The target was a BolA-family transcriptional regulator from Sphingomonas.

Target sequence: MPMEGDEIAALIRAGIPDAEVEMTDLAGDKDHWSARVTSASFAGMPRVRQHQAVYAALGGRMGGVLHALQLTTAIPK

Starting nanobody (VHH), numbered sequentially along the chain: QVQLVESGGGLVQAGGSLRLSCAASGSIESIILMGWYRQAPGKERELVAAIITSGRPDYYADSVKGRFTISRDNAKNTVYLQMNSLKPEDTAVYYCAAAARGQTGLYWGQGTQVTVSS

Folding the sequences together gives this model.
């Protein structure tokens, strides 16, 4: 069953409480997502660890959905 | 605005059980996830369990799987954490939190103390 973008964003914010999350449905199919996750907590982290924190917040429950997720991480300006 | 009020904390012996409640009020129709976090002295606050309000049960920390159950009463806009087989390491302040549509960050409750004696 596909997840809504708001639900994916809420899981990310649950794991990274200060995160701003932008979700884009890349094909309009609720199956191929892009996420931009901005958090001050990423400061001083290598990009690999920033991505790992987002994947940990998603808890692996997004098995099928996560295989089609493009992820960008950023620090607030 | 969303307000969250926790209850049900207390002192319990190891092996015992407690049920925490979190009642949501205010702009509750915007809530898409509610969860429980805990913070032990000297430690960072950690996510314990979360539930998406659209009806999919969702996350448990590995340290509590099989012992804790999160549930939601949609009619009362209340989320529960049933905590069974409690251990001293479960001692912490437990916080209810909510993610709302269109918001950055989370709404937080005031916290309720859970103390598990050995």

All structures and outcomes described here were computed, and none was confirmed by experiment.

## Mutant 1: L33I+R101F+T104V

In the starting nanobody, L33 of CDR1 lay against the target's helical residues A10, L11 and A14. In CDR3, R101 formed a salt bridge with target D6, and T104 rested on target E20. The mutant ranked worse, and the starting design remained the incumbent. No reliable binding mode emerged. Phenylalanine cannot preserve the charge pair with D6, but any of the three substitutions could have been responsible.

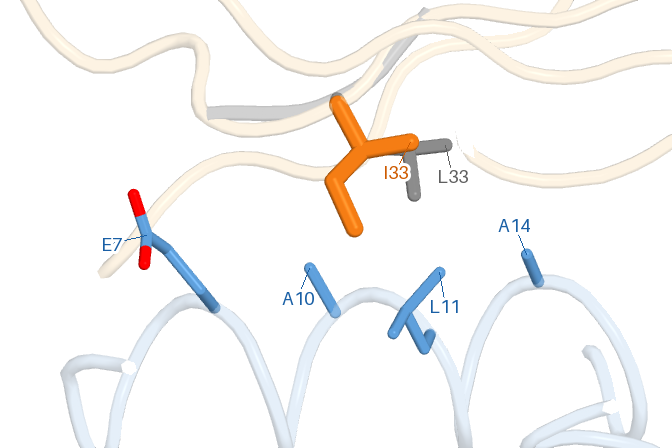
L33I overlaid on the starting pose near target A10, L11 and A14, with the old side chain gray, the new one orange and target residues blue. Throughout, dashed lines are the polar contacts of just the one model drawn; the text follows the consensus of the predictions, so the two can differ.

## Mutant 2: T104G

This substitution removed the CDR3 side chain that contacted E20, on a strand of the target. It was expected to reduce affinity and was dropped. The nanobody could not be placed with confidence. Glycine may have both given up the E20 contact and made the loop more flexible.

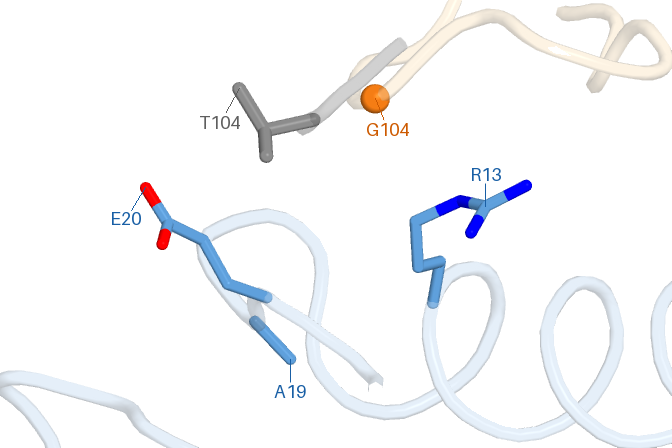
T104G beside target R13, A19 and E20.

## Mutant 3: S54R+P57I+Y59Q

All three positions lay in CDR2. S54 hydrogen-bonded to target E7, whereas P57 and Y59 only grazed target R61. The combination was expected to enhance affinity and became the incumbent.

R54 formed salt bridges with target E4 and E7 and a hydrogen bond to the backbone of target P2. I57 settled against target M3, and Q59 hydrogen-bonded to target R61 and the backbone of target A57. Elsewhere, binder L47 and R101 lost their packing on target A14 and D6, respectively. A long cation among acids, an aliphatic group beside methionine and an amide among polar partners all plausibly helped, although their contributions were not separated.

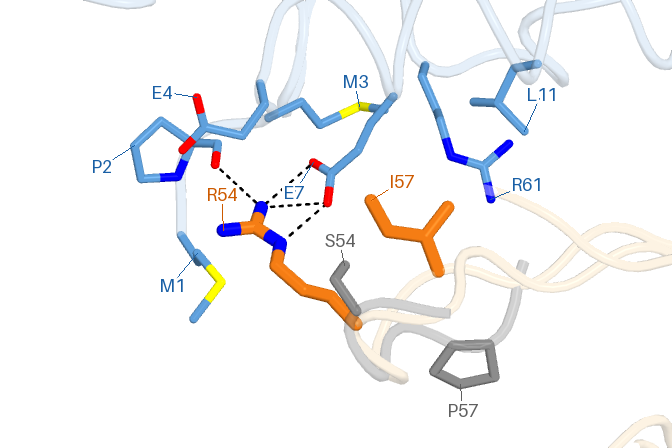
S54R and P57I with target P2, M3, E4, E7 and R61.

## Mutant 4: I32Y+I52V+D58V

I32 of CDR1 covered target D6, E7 and A10. In CDR2, I52 contacted target E7 and L11, and the backbone of D58 hydrogen-bonded to target R61. The mutant ranked about level with the incumbent, which was retained.

Y32 kept the A10 contact and hydrogen-bonded to target R13, V52 touched E7 and A10, and V58 preserved the backbone bond. Binder R56 took over a salt bridge to E7 from R54, while L33 lost contact with target L11. Gains and losses may have roughly cancelled.

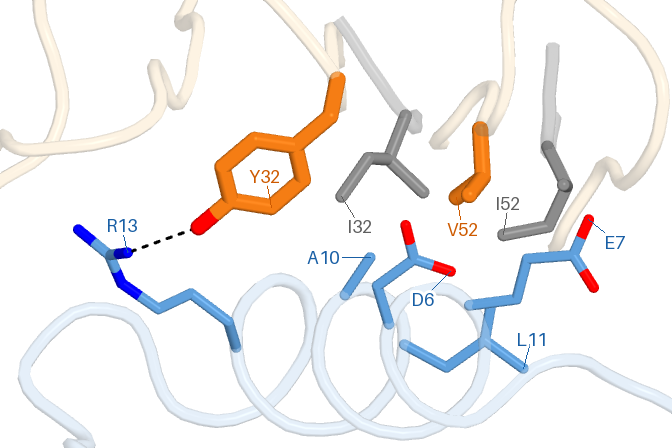
I32Y and I52V with target D6, E7, A10, L11 and R13.

## Mutant 5: R54K+R56F+D58L

Within CDR2, R54 paired with target E4 and E7, R56 leaned on target M1, and D58 held target R61 through its backbone. Predicted affinity was essentially unchanged, so the incumbent stayed.

K54 and L58 hardly reached their former partners, and F56 made no persistent contact. Binder Y37 and L106 gained packing on target A14 and P17, respectively. These gains may have compensated, or the lost CDR2 contacts may have been worth less than they appeared.

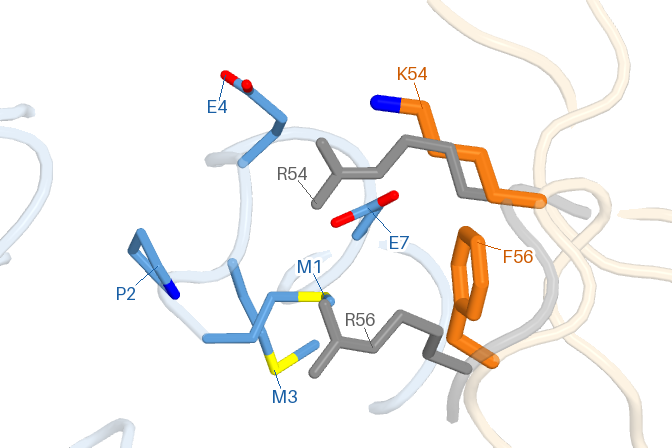
R54K and R56F near target M1, P2, E4 and E7.

## Mutant 6: I32Y+L33P+R56E+A100V

I32 and L33 together covered the target helix from D6 to A14. R56 of CDR2 touched target M1, and A100 of CDR3 made a backbone hydrogen bond to target R13. This mutant was expected to be a much weaker binder and was discarded.

It yielded no dependable pose. Because I32Y had been tolerated in mutant 4, suspicion fell more on the other substitutions. Proline could have distorted CDR1, and glutamate could have been repelled by the target's nearby acids, but neither was tested alone.

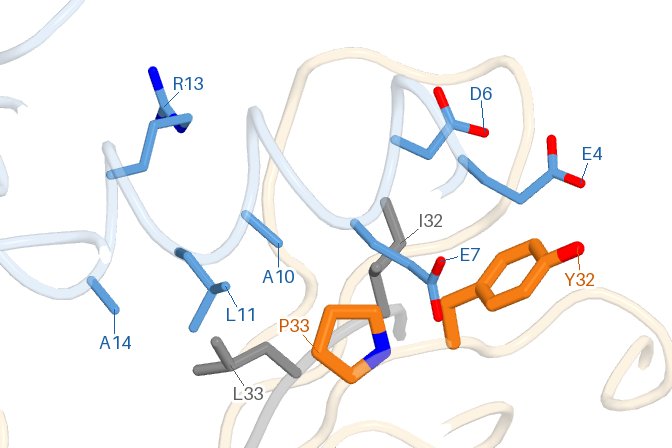
I32Y and L33P along target D6, E7, A10, L11 and A14.

## Mutant 7: I52L+D58T+R101S+T104K

In CDR2, I52 sat against target E7 and L11, and D58 made its backbone bond to target R61. In CDR3, R101 paired with target D6, while T104 only brushed target R13 and D18 to E20. The mutant ranked better, and all four substitutions were carried forward.

L52 and T58 kept their predecessors' contacts, and K104 gained a salt bridge with E20. S101 made no lasting contact, but binder R54 now paired with D6, having released the target's P2 backbone. Binder L106 also packed against target R13 and P17. The new charge pair at E20 was a plausible source of the gain, though it was not isolated.

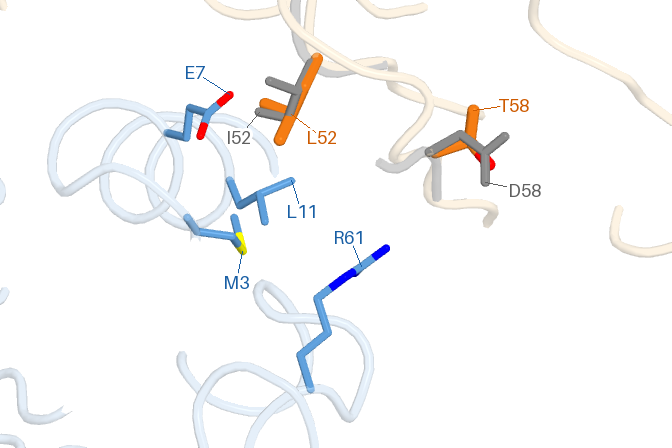
I52L and D58T with target M3, E7, L11 and R61.

## Mutant 8: G105E

G105 of CDR3 hydrogen-bonded through its backbone to target R13. Glutamate at this position was expected to reduce affinity and was not kept.

Despite their opposite charges, E105 scarcely touched R13. Binder A100 also lost its backbone bond to R13, and A99 and I32 lost contact with target A10 and E7, respectively. The loop probably relied on glycine's small size or backbone freedom to approach the helix.

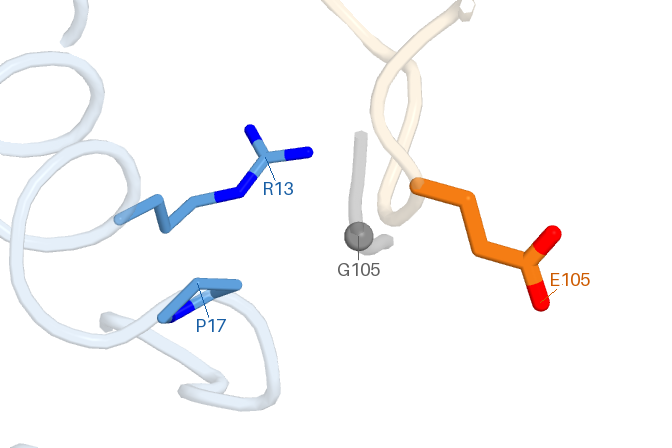
G105E near target R13 and P17.

## Mutant 9: L52R

L52 of CDR2 was in contact with the target's helical residues E7 and L11. With arginine in its place, the nanobody ranked far worse, and the incumbent stood. No credible complex was obtained. Although E7 offered a potential charge partner, a long, charged side chain was probably a poor fit against the nonpolar L11.

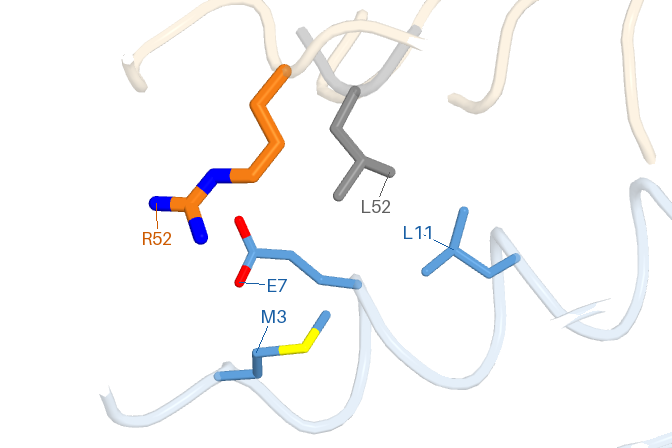
L52R with target M3, E7 and L11.

## Mutant 10: I32A+L52H+I57V

Three aliphatic contacts were altered: I32 with target D6, E7 and A10, L52 with target E7 and L11, and I57 with target M3. The mutant was expected to be a far weaker binder and was rejected. Its pose was too uncertain to interpret. Two side chains had shrunk and the third had become polar, so an overall loss of nonpolar packing was a likely cause.

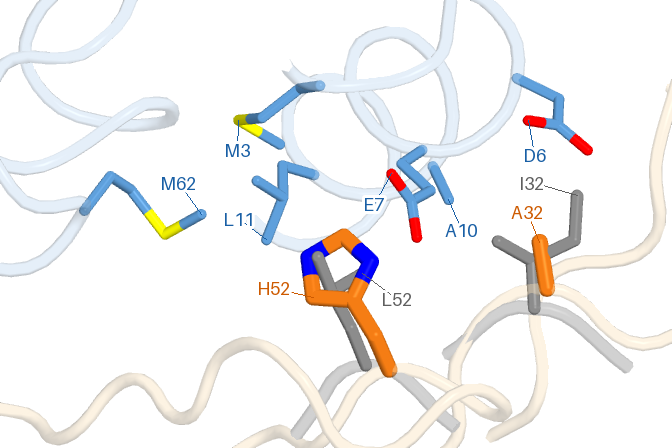
L52H and I32A near target M3, D6, E7, A10 and L11.

## Mutant 11: I32H

Here the CDR1 isoleucine spanning target D6, E7 and A10 was replaced on its own. The mutant ranked below the incumbent and was set aside.

H32 hydrogen-bonded to D6 and packed against it, but no longer covered E7 or A10. Binder S101 also bonded to D6, R54 shifted from D6 to target E4, and Q59 lost its bond to target R61. The added polar contacts apparently did not repay these losses. Tyrosine, tolerated here in mutant 4, had at least kept the A10 contact.

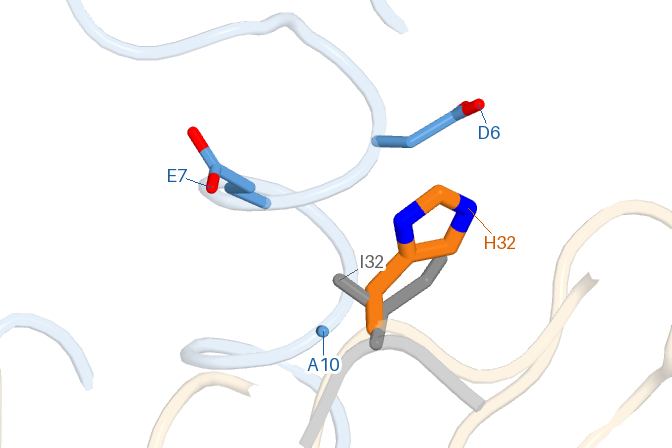
I32H with target D6, E7 and A10.

## Mutant 12: L33T+I57T+T58G+K104L

L33 and I57 made nonpolar contacts, the first with target A10, L11 and A14 and the second with target M3. T58 bonded to target R61 through its backbone, and K104 paired with target E20. The substitutions were expected to reduce affinity sharply, and none was kept.

No binding mode was established. The mutant made two nonpolar contact residues smaller and more polar, probably loosened CDR2 and removed a charge, so no single cause could be assigned.

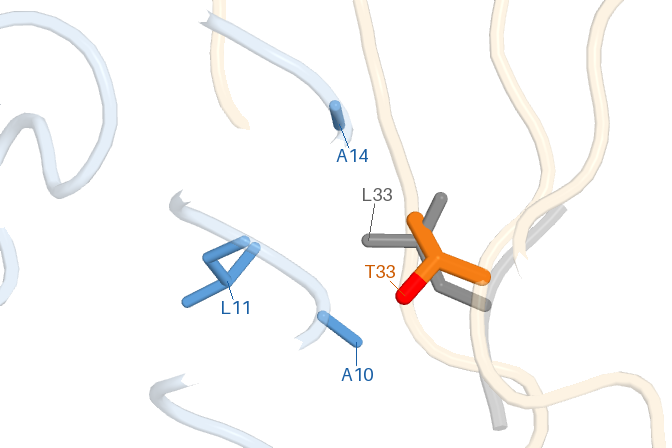
L33T facing target A10, L11 and A14.

## Mutant 13: Q59M

Q59 of CDR2 lay against target R61 and hydrogen-bonded both to it and to the backbone of target A57. The methionine mutant was expected to be a weaker binder, and glutamine was retained.

M59 packed against target L11 and A57 instead. Binder I32 lost contact with target E7, and G105 lost its bond to target R13. Methionine is similar in size to glutamine but lacks the amide, suggesting that hydrogen bonding mattered more here than extra nonpolar contact.

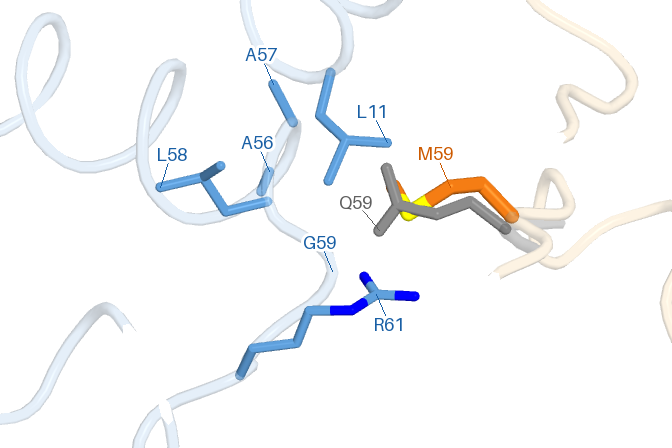
Q59M with target L11, A57 and R61.

## Mutant 14: L52E

An acidic residue replaced the CDR2 leucine that lay against target E7 and L11. The mutant ranked far below the incumbent and was dropped. It could not be docked convincingly. Repulsion by E7 may have contributed, but since arginine had also fared badly, the simpler inference was that this position needed a nonpolar side chain.

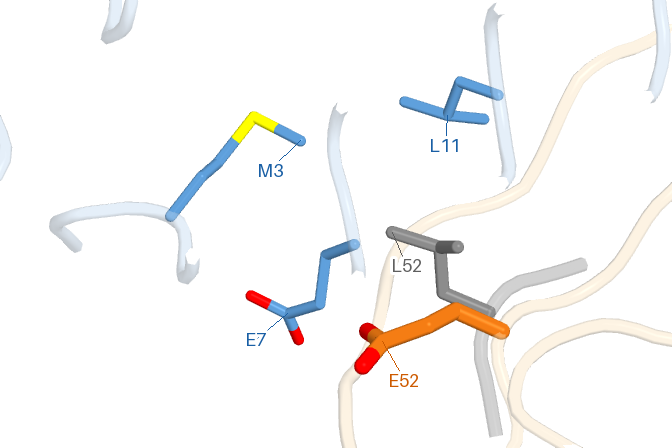
L52E beside target M3, E7 and L11.

## Mutant 15: R54K+T58V+L106F

In CDR2, R54 paired with target D6 and T58 made the backbone bond to target R61. L106 of CDR3 rested on target R13 and P17. The combination was expected to reduce affinity, leaving the incumbent in place.

K54 only grazed target E7, V58 kept the backbone bond, and F106 contacted target R13 and A14 rather than P17. Despite a few new contacts elsewhere, binder I32, A99 and A100 lost those with target E7, A10 and R13, respectively. Since R54K and valine at position 58 had each appeared in mutants with unchanged ranking, displacement of CDR3 by the phenyl ring was a possible but unproven explanation.

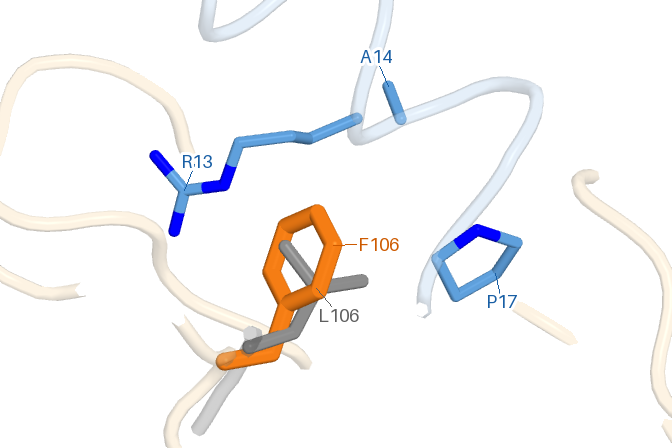
L106F with target R13, A14 and P17.

## Mutant 16: A99I

A99 of CDR3 touched only A10 on the target helix. Isoleucine was expected to enhance affinity, and this mutant became the incumbent.

I99 reached target A10, R13 and A14, and framework residue L47 regained contact with A14. Binder A100 and L106 lost their contacts with R13. The larger aliphatic side chain probably filled space over the helix's two small alanines, outweighing those losses.

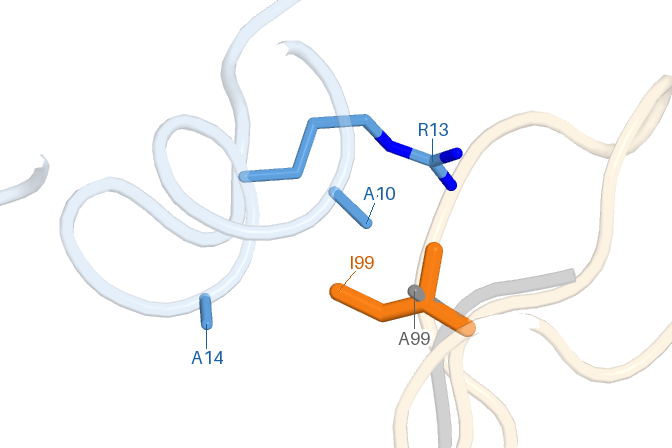
A99I against target A10, R13 and A14.

## Final design and target preferences

Mutant 16 was the best design overall and carried I52L+S54R+P57I+D58T+Y59Q+A99I+R101S+T104K. It ranked far better than the starting nanobody, although its interface was predicted with only moderate confidence.

Final sequence: QVQLVESGGGLVQAGGSLRLSCAASGSIESIILMGWYRQAPGKERELVAAILTRGRITQYADSVKGRFTISRDNAKNTVYLQMNSLKPEDTAVYYCAAIASGQKGLYWGQGTQVTVSS

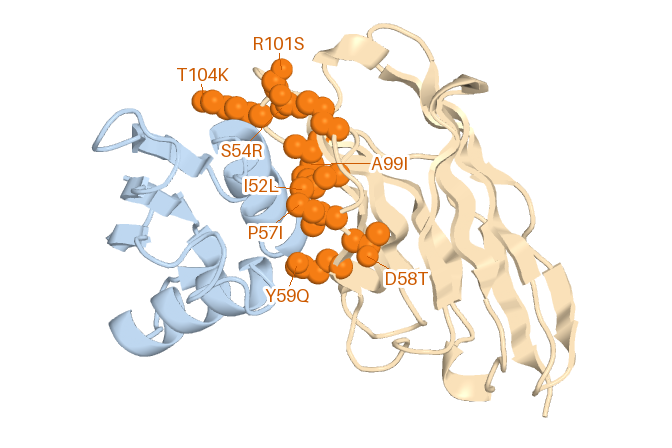
The final complex, with the target pale blue, the nanobody pale orange and side chains differing from the start shown as orange spheres.

The predictions favored aliphatic coverage of the target helix from D6 to A14, particularly A10, L11 and A14. Binder I32, L33, L52 and I99 supplied it, supported by framework residues Y37 and L47. Single substitutions gave the clearest evidence at positions 32, 52 and 99. Nearby, binder I57 and L106 covered target M3 and P17.

Around this core, the favored designs placed cations by the target's acids, with R54 at D6 and K104 at E20, although neither was introduced alone. They also kept an amide at position 59 for target A57 and R61. Binder residues 58, 103 and 105 bonded to target arginines through their backbones, and position 58 accepted several side chains.

The predictions disfavored either charge at position 52, histidine at 32, methionine at 59, loss of the side chain at 104 and glutamate in place of G105. Adding a charged or polar group near a likely partner was not enough when it cost close packing against the helix.